# Minibinder variants against a pyridoxamine 5'-phosphate oxidase domain protein

The target is a pyridoxamine 5'-phosphate oxidase N-terminal domain-containing protein from Actinomycetes.

Target sequence: MTLSASAITESVADRLAREAIVWLTTVGRNDTPVPTPVWFSWSGTEFLIFSRPGTAKLTNIGKNPQVALNFNSSAKGGDVSVFTGKAHVDADGPSTDEWETYVEKYREDMAGLDYTPDKFRTDYSTLVRVNPDRLRGW

Starting binder: SEEEEYGRYSWAELERASRAAARHLKGKQLARLRRLYREGRRSPRVRRELAKYLVGYVALGFFDPNEE

Predicted structure:
Amino acid sequence: MTLSASAITESVADRLAREAIVWLTTVGRNDTPVPTPVWFSWSGTEFLIFSRPGTAKLTNIGKNPQVALNFNSSAKGGDVSVFTGKAHVDADGPSTDEWETYVEKYREDMAGLDYTPDKFRTDYSTLVRVNPDRLRGW
Amino acid sequence: SEEEEYGRYSWAELERASRAAARHLKGKQLARLRRLYREGRRSPRVRRELAKYLVGYVALGFFDPNEE
Repeated sequence: MTLSASAITESVADRLAREAIVWLTTVGRNDTPVPTPVWFSWSGTEFLIFSRPGTAKLTNIGKNPQVALNFNSSAKGGDVSVFTGKAHVDADGPSTDEWETYVEKYREDMAGLDYTPDKFRTDYSTLVRVNPDRLRGW
Repeated sequence: SEEEEYGRYSWAELERASRAAARHLKGKQLARLRRLYREGRRSPRVRRELAKYLVGYVALGFFDPNEE
């Protein structure tokens, strides 16, 4: 099931475009929630997250695809957005438009880490997609 | 500000994160990490550059900065 377009307000859509990181929580060993910050882009329907092969988040998703994604709140707990849904690895990779969106968002950050977009794509070769089915926030 | 964001880390935190990152970085990325680490011990500006470099890799989910 996918979030309706009306569930994503202009404010949330703006954050999806501009936020540098989202916290990805996966389910690890012994059903332990494991949060980690990740880069992401938003396709209009899904989070796109690129990962190196063999990371803990990929192992966790392979065993249990249920994930949560949230932005930082304000210091006193406002500006909250929490998405839940299922993650999967997409072996086909991003569309051209999806990749261009990701590079436009992170081009300068990649350069700061001594990555060209092509080298980044080669090293962070595993695409994870999350199509959220719920959004809660305030 | 970058000073507020990247100046908050203790040297112990940066040392631990640098050690973890070094297990995963190669080539010029590893060389830059090592230079920033060496110089950052004595220079608050370079220490903030080290922190910024490490934070970028943590934000990619590249490594756990607390791993042994």

All structures and outcomes here are computed predictions, untested by experiment.

## Variant 1

How do binder mutations Q29I in helix 3 and A59F in helix 4 fare?

Result: The variant greatly underperforms the start in silico, with no reliable pose. Originally, Q29 hydrogen-bonds to the target's L113 backbone, and A59 makes backbone bonds with target V38 and W39. Isoleucine lacks glutamine's amide, and phenylalanine may crowd the strand. The start remains the working design.

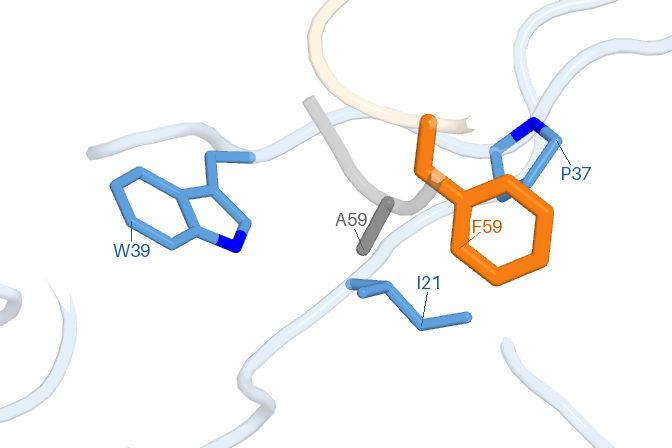
A59F near target I21, P37 and W39, with the old side chain gray, the new orange and target residues blue. In every panel, a dashed line is a polar contact in that particular model; only those that persist from model to model count as bonds in the text.

## Variant 2

What happens when G56M and G61Q replace binder glycines?

Result: The pair underperforms in silico, and its placement is uncertain. G56 in helix 4 grazes target W39 and L113, while loop residue G61 hydrogen-bonds through its backbone to target K57. Added side chains may cost space or flexibility.

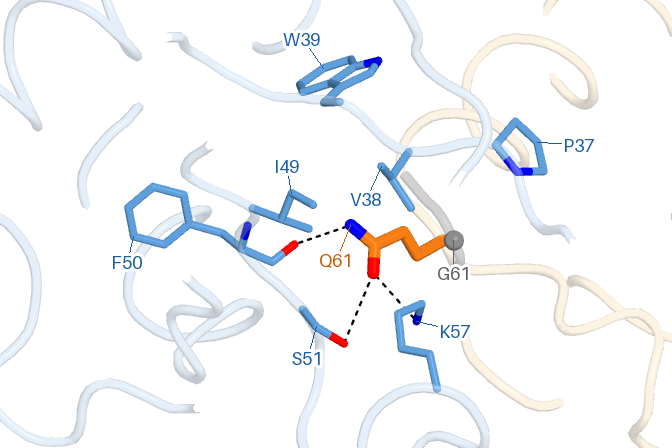
G61Q near target P37, V38, W39 and K57.

## Variant 3

How does the binder respond to Q29H with A59Y?

Result: It underperforms in silico. No dependable pose shows whether the original bonds to target L113, V38 and W39 survive. A ring may again be too bulky at binder position 59, although both variants also alter Q29.

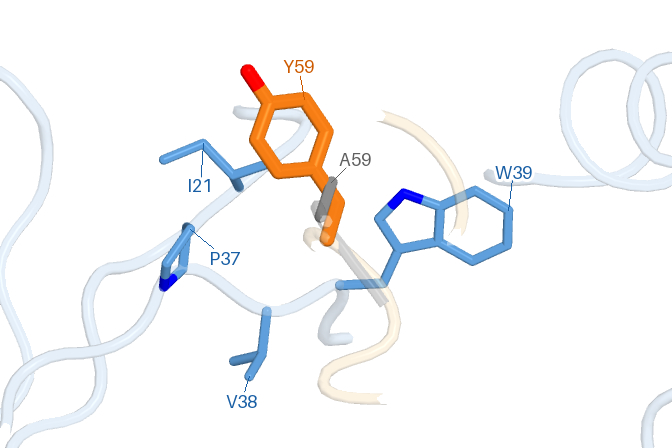
A59Y beside target I21, P37, V38 and W39.

## Variant 4

What follows from shortening helix 4 side chains with Y57A and L60V?

Result: In silico, this variant underperforms and finds no clear pose. The working design rests Y57 on target L113 and Y115, and L60 on target W39, F120 and Y124. Shorter side chains probably cover these hydrophobic surfaces less fully.

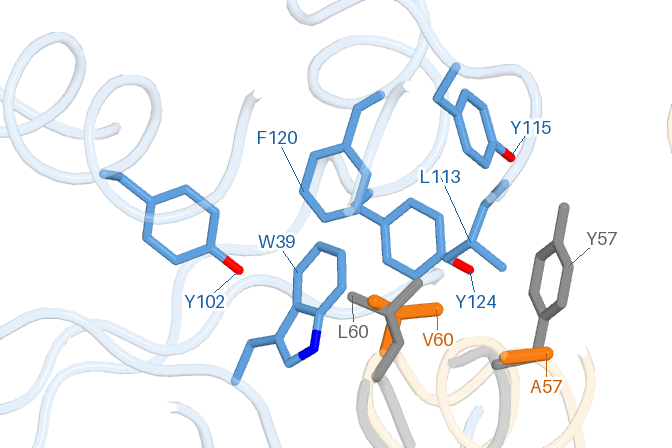
L60V and Y57A among target W39, L113, Y115, F120 and Y124.

## Variant 5

What about enlarging helix 4 side chains with G56F and L60W?

Result: The combination underperforms in silico, leaving the pose unresolved. Binder G56 and L60 both already lie against target W39, so the new rings may compete for limited room.

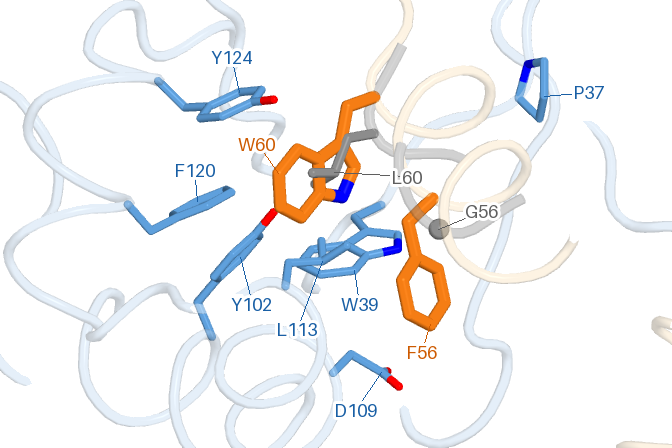
L60W and G56F among target W39, L113, F120 and Y124.

## Variant 6

How do Q29F and the loop mutation F62I compare with the working design?

Result: They roughly match it in silico and are not retained. Binder F29 gives up the bond to target L113 but lies against D114 and Y115. Binder I62 keeps the contact with target R52 and adds Y124. Elsewhere, binder H24 and K28 gain hydrogen bonds while Y53 loses its own, so gains and losses may cancel.

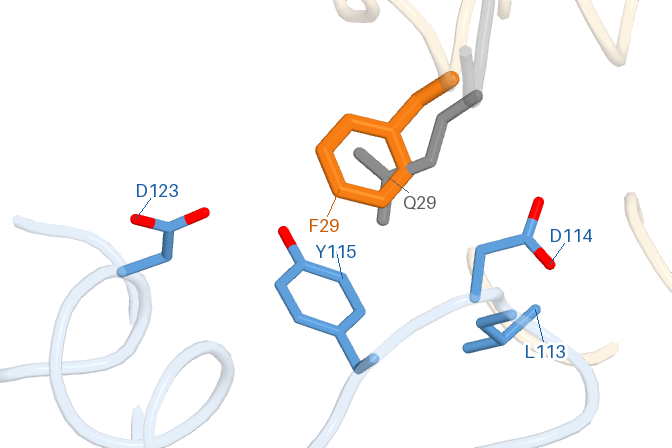
Q29F beside target L113, D114 and Y115.

## Variant 7

What do Y57F and A59I do in helix 4?

Result: Together they greatly outperform the start in silico and become the working design. Lacking the hydroxyl, binder F57 loses the hydrogen bond to target L113 but still rests against it. Binder I59 trades backbone bonds for packing against target I21, P37 and V38. In the loop, binder F62 gains a backbone bond to target R52 as G61 releases target K57. Better hydrophobic burial is a plausible cause, though neither mutation is tested alone.

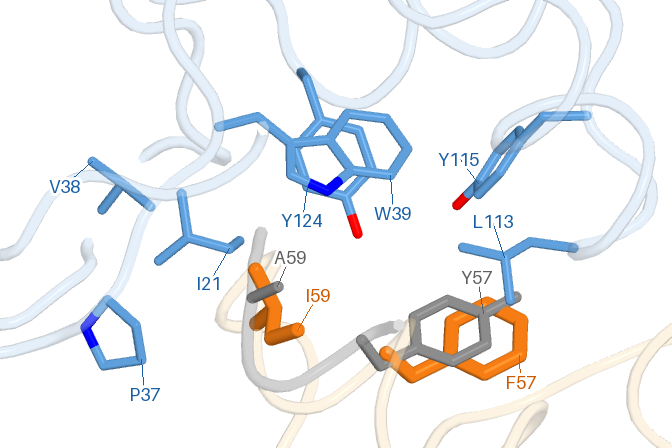
A59I and Y57F with target I21, P37, V38 and L113.

## Variant 8

How does the new working design take F57L and L60K?

Result: The variant underperforms by a wide margin in silico. Binder L57 still meets target L113, and K60 keeps leucine's target neighbors W39, F120 and Y124 while adding L113 and a backbone bond to Y124. Burying a charge among those rings probably outweighs the gains. Binder I59 also loses touch with target V38.

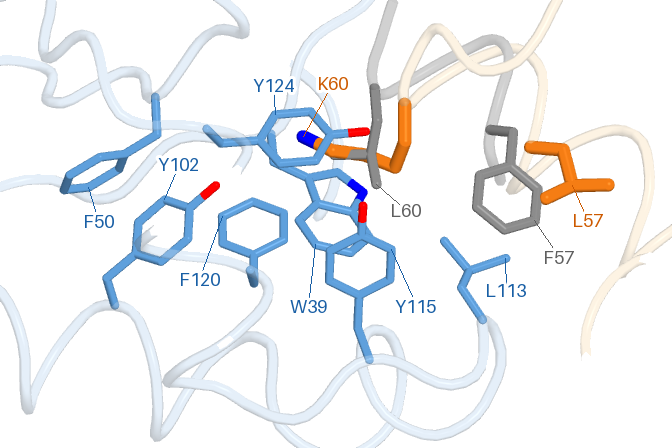
L60K and F57L among target W39, L113, F120 and Y124.

## Variant 9

What if R32L removes an arginine from helix 3 and F57R adds one to helix 4?

Result: The binder underperforms severely in silico, without a trustworthy pose. Leucine cannot reproduce R32's salt bridge to target D114 or its hydrogen bond to the target's G112 backbone. Arginine likely suits target L113 less well than phenylalanine does.

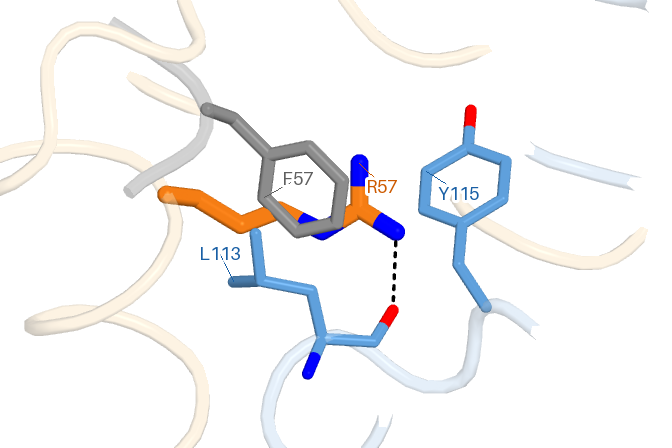
F57R beside target L113 and Y115.

## Variant 10

What is the effect of I59R with F62L?

Result: This pair underperforms in silico. Binder R59 keeps target I21 and restores backbone bonds to V38 and W39, but stops packing against P37 and V38. Binder L62 touches target R52 without the earlier backbone bond. Binder K26 also approaches that arginine, possibly adding charge repulsion.

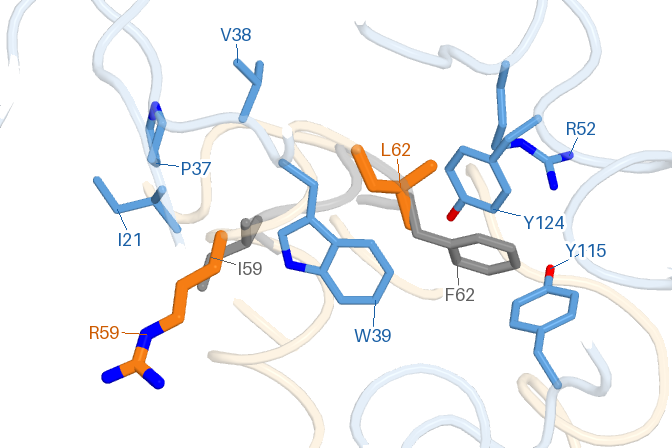
I59R and F62L with target I21, P37, V38 and R52.

## Variant 11

How does I59R fare alongside L60I?

Result: In silico, it underperforms the working design. Binder R59 holds target I21 but loses P37 and V38, while binder I60 holds target W39 and Y124 but loses F120. Thinner hydrophobic packing at either position could be responsible.

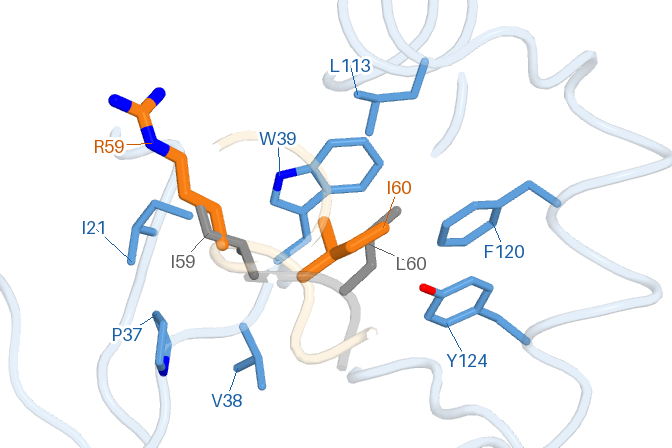
I59R and L60I with target I21, W39, F120 and Y124.

## Variant 12

What comes of Q29M and G56W?

Result: The variant greatly underperforms in silico. Binder M29 swaps the bond to target L113 for contact with D114 and Y115. Where glycine only brushes target L113, tryptophan presses against target I21, W39, D109 and L113 and hydrogen-bonds to D109. These gains do not explain the outcome, though binder F62's lost bond to target R52 may contribute.

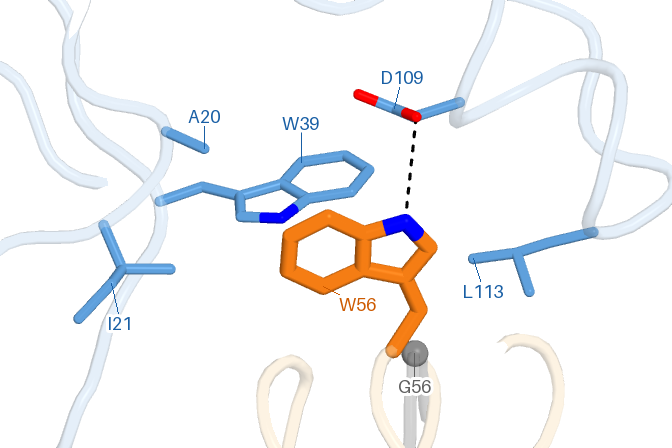
G56W among target I21, W39, D109 and L113.

## Variant 13

What happens when Q29S and F62G trim the binder?

Result: It underperforms heavily in silico. Binder S29 no longer bonds to target L113, and G62 loses both packing and hydrogen bonding with target R52. These residues seem too small to reach their partners, and extra packing by binder F57 and L60 apparently cannot compensate.

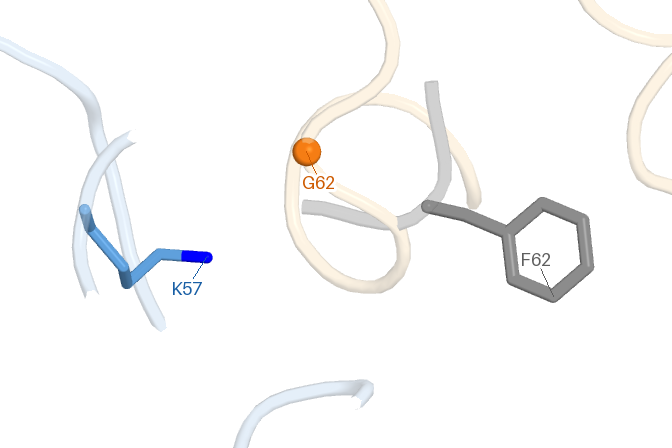
F62G near target K57, with the old binder overlaid on the new pose.

## Variant 14

How does A17M in helix 2 combine with F62L?

Result: The pair outperforms the working design by a wide margin in silico and is carried forward. Binder position 17 has no consistent target contact before or after. Binder L62 stays against target R52 without the backbone bond, and binder L60 gains contact with target L113. Methionine might stabilize the fold, or leucine might let helix 4 settle, but the contacts explain little and neither mutation can be credited alone.

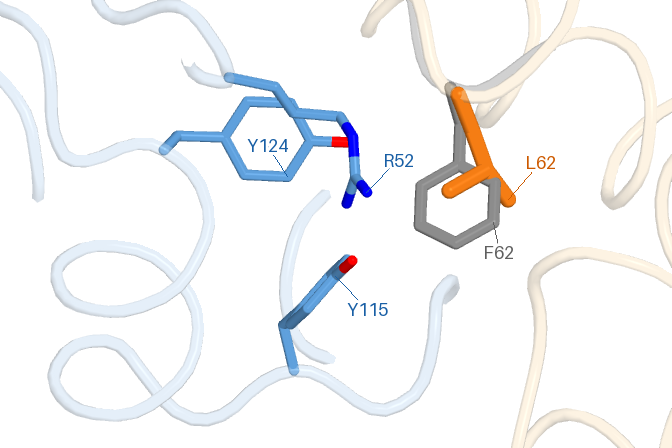
F62L with target R52, Y115 and Y124.

## Variant 15

What do F57M and G61Y do to this working design?

Result: The variant sharply underperforms in silico, and its pose shifts. Binder M57 keeps target L113 but loses Y115. Binder Y61 forms a backbone bond to target R52, which glycine only skims, while L62 comes away from that arginine. The rearrangement may cost more than a new salt bridge from binder D64 to target K57 returns.

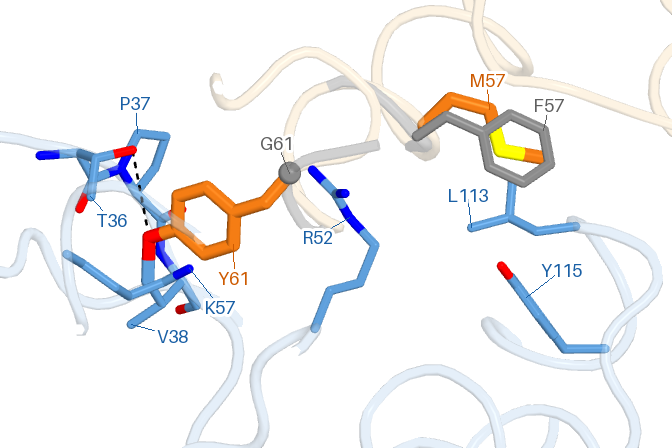
G61Y and F57M with target R52, K57, L113 and Y115.

## Variant 16

How do the polar mutations Y53S and L60E fare in helix 4?

Result: They greatly underperform in silico, yielding no credible pose. Serine is probably too short to replace binder Y53, which covers target L113 and hydrogen-bonds to D114. Glutamate would bring a charge into the hydrophobic site formed by target W39, L113, F120 and Y124.

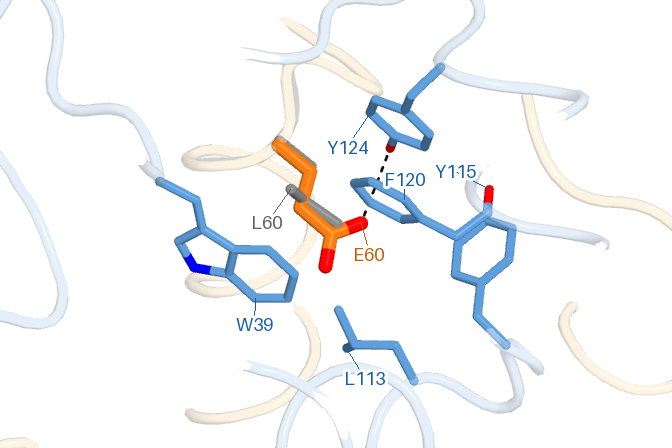
L60E among target W39, L113, F120 and Y124.

## Variant 17

What follows from I59Q and L62H?

Result: The variant underperforms in silico and is set aside. Binder Q59 touches target I21, as isoleucine does. Binder H62 keeps target R52, adds Y124 and hydrogen-bonds to both, but binder L60 loses target L113. The new polar bonds may not repay the cost of shedding water.

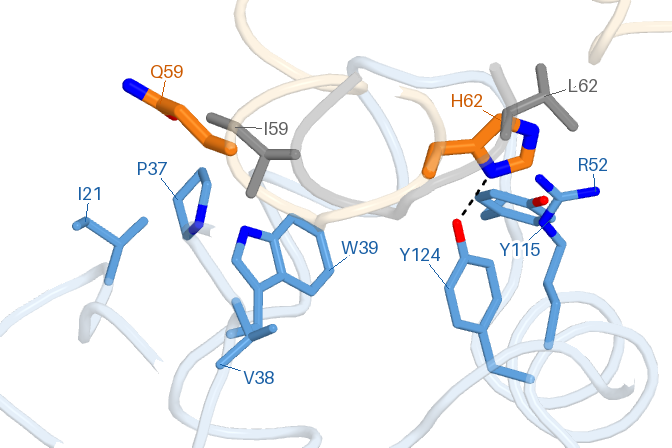
L62H and I59Q with target I21, R52 and Y124.

## The overall best design

The best design is variant 14, which carries A17M, Y57F, A59I and F62L. It greatly outperforms the start in silico and has a confidently predicted interface.

Final binder: SEEEEYGRYSWAELERMSRAAARHLKGKQLARLRRLYREGRRSPRVRRELAKYLVGFVILGLFDPNEE

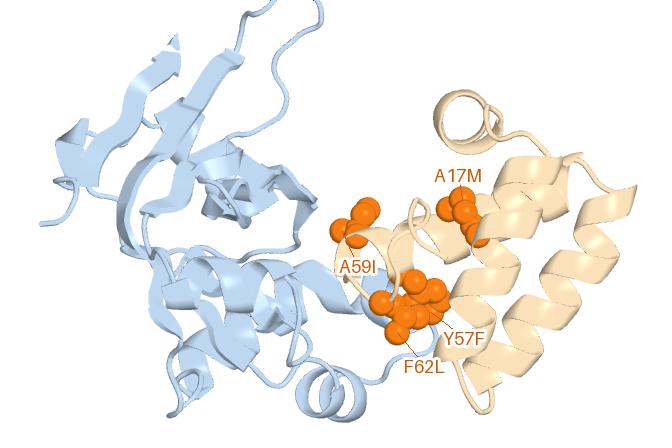
The final complex, with the target pale blue, the binder pale orange and side chains that differ from the start as orange spheres.

## What this target wants

The predictions favor a hydrophobic face on binder helix 4: F57 against target L113 and Y115, I59 against target I21, and L60 among target W39, L113, F120 and Y124. Binder L62 extends that face to target R52. Around it, the best design keeps long polar side chains, with binder Q29 bonding to the target's L113 backbone and binder R32 and Y53 engaging target D114.

The predictions disfavor variants with charges at binder positions 57, 59 or 60, aromatic rings at 59, any tested replacement of L60, large side chains at 56 or 61, or glycine at 62. Because all mutations come in pairs, these single-position preferences remain inferences.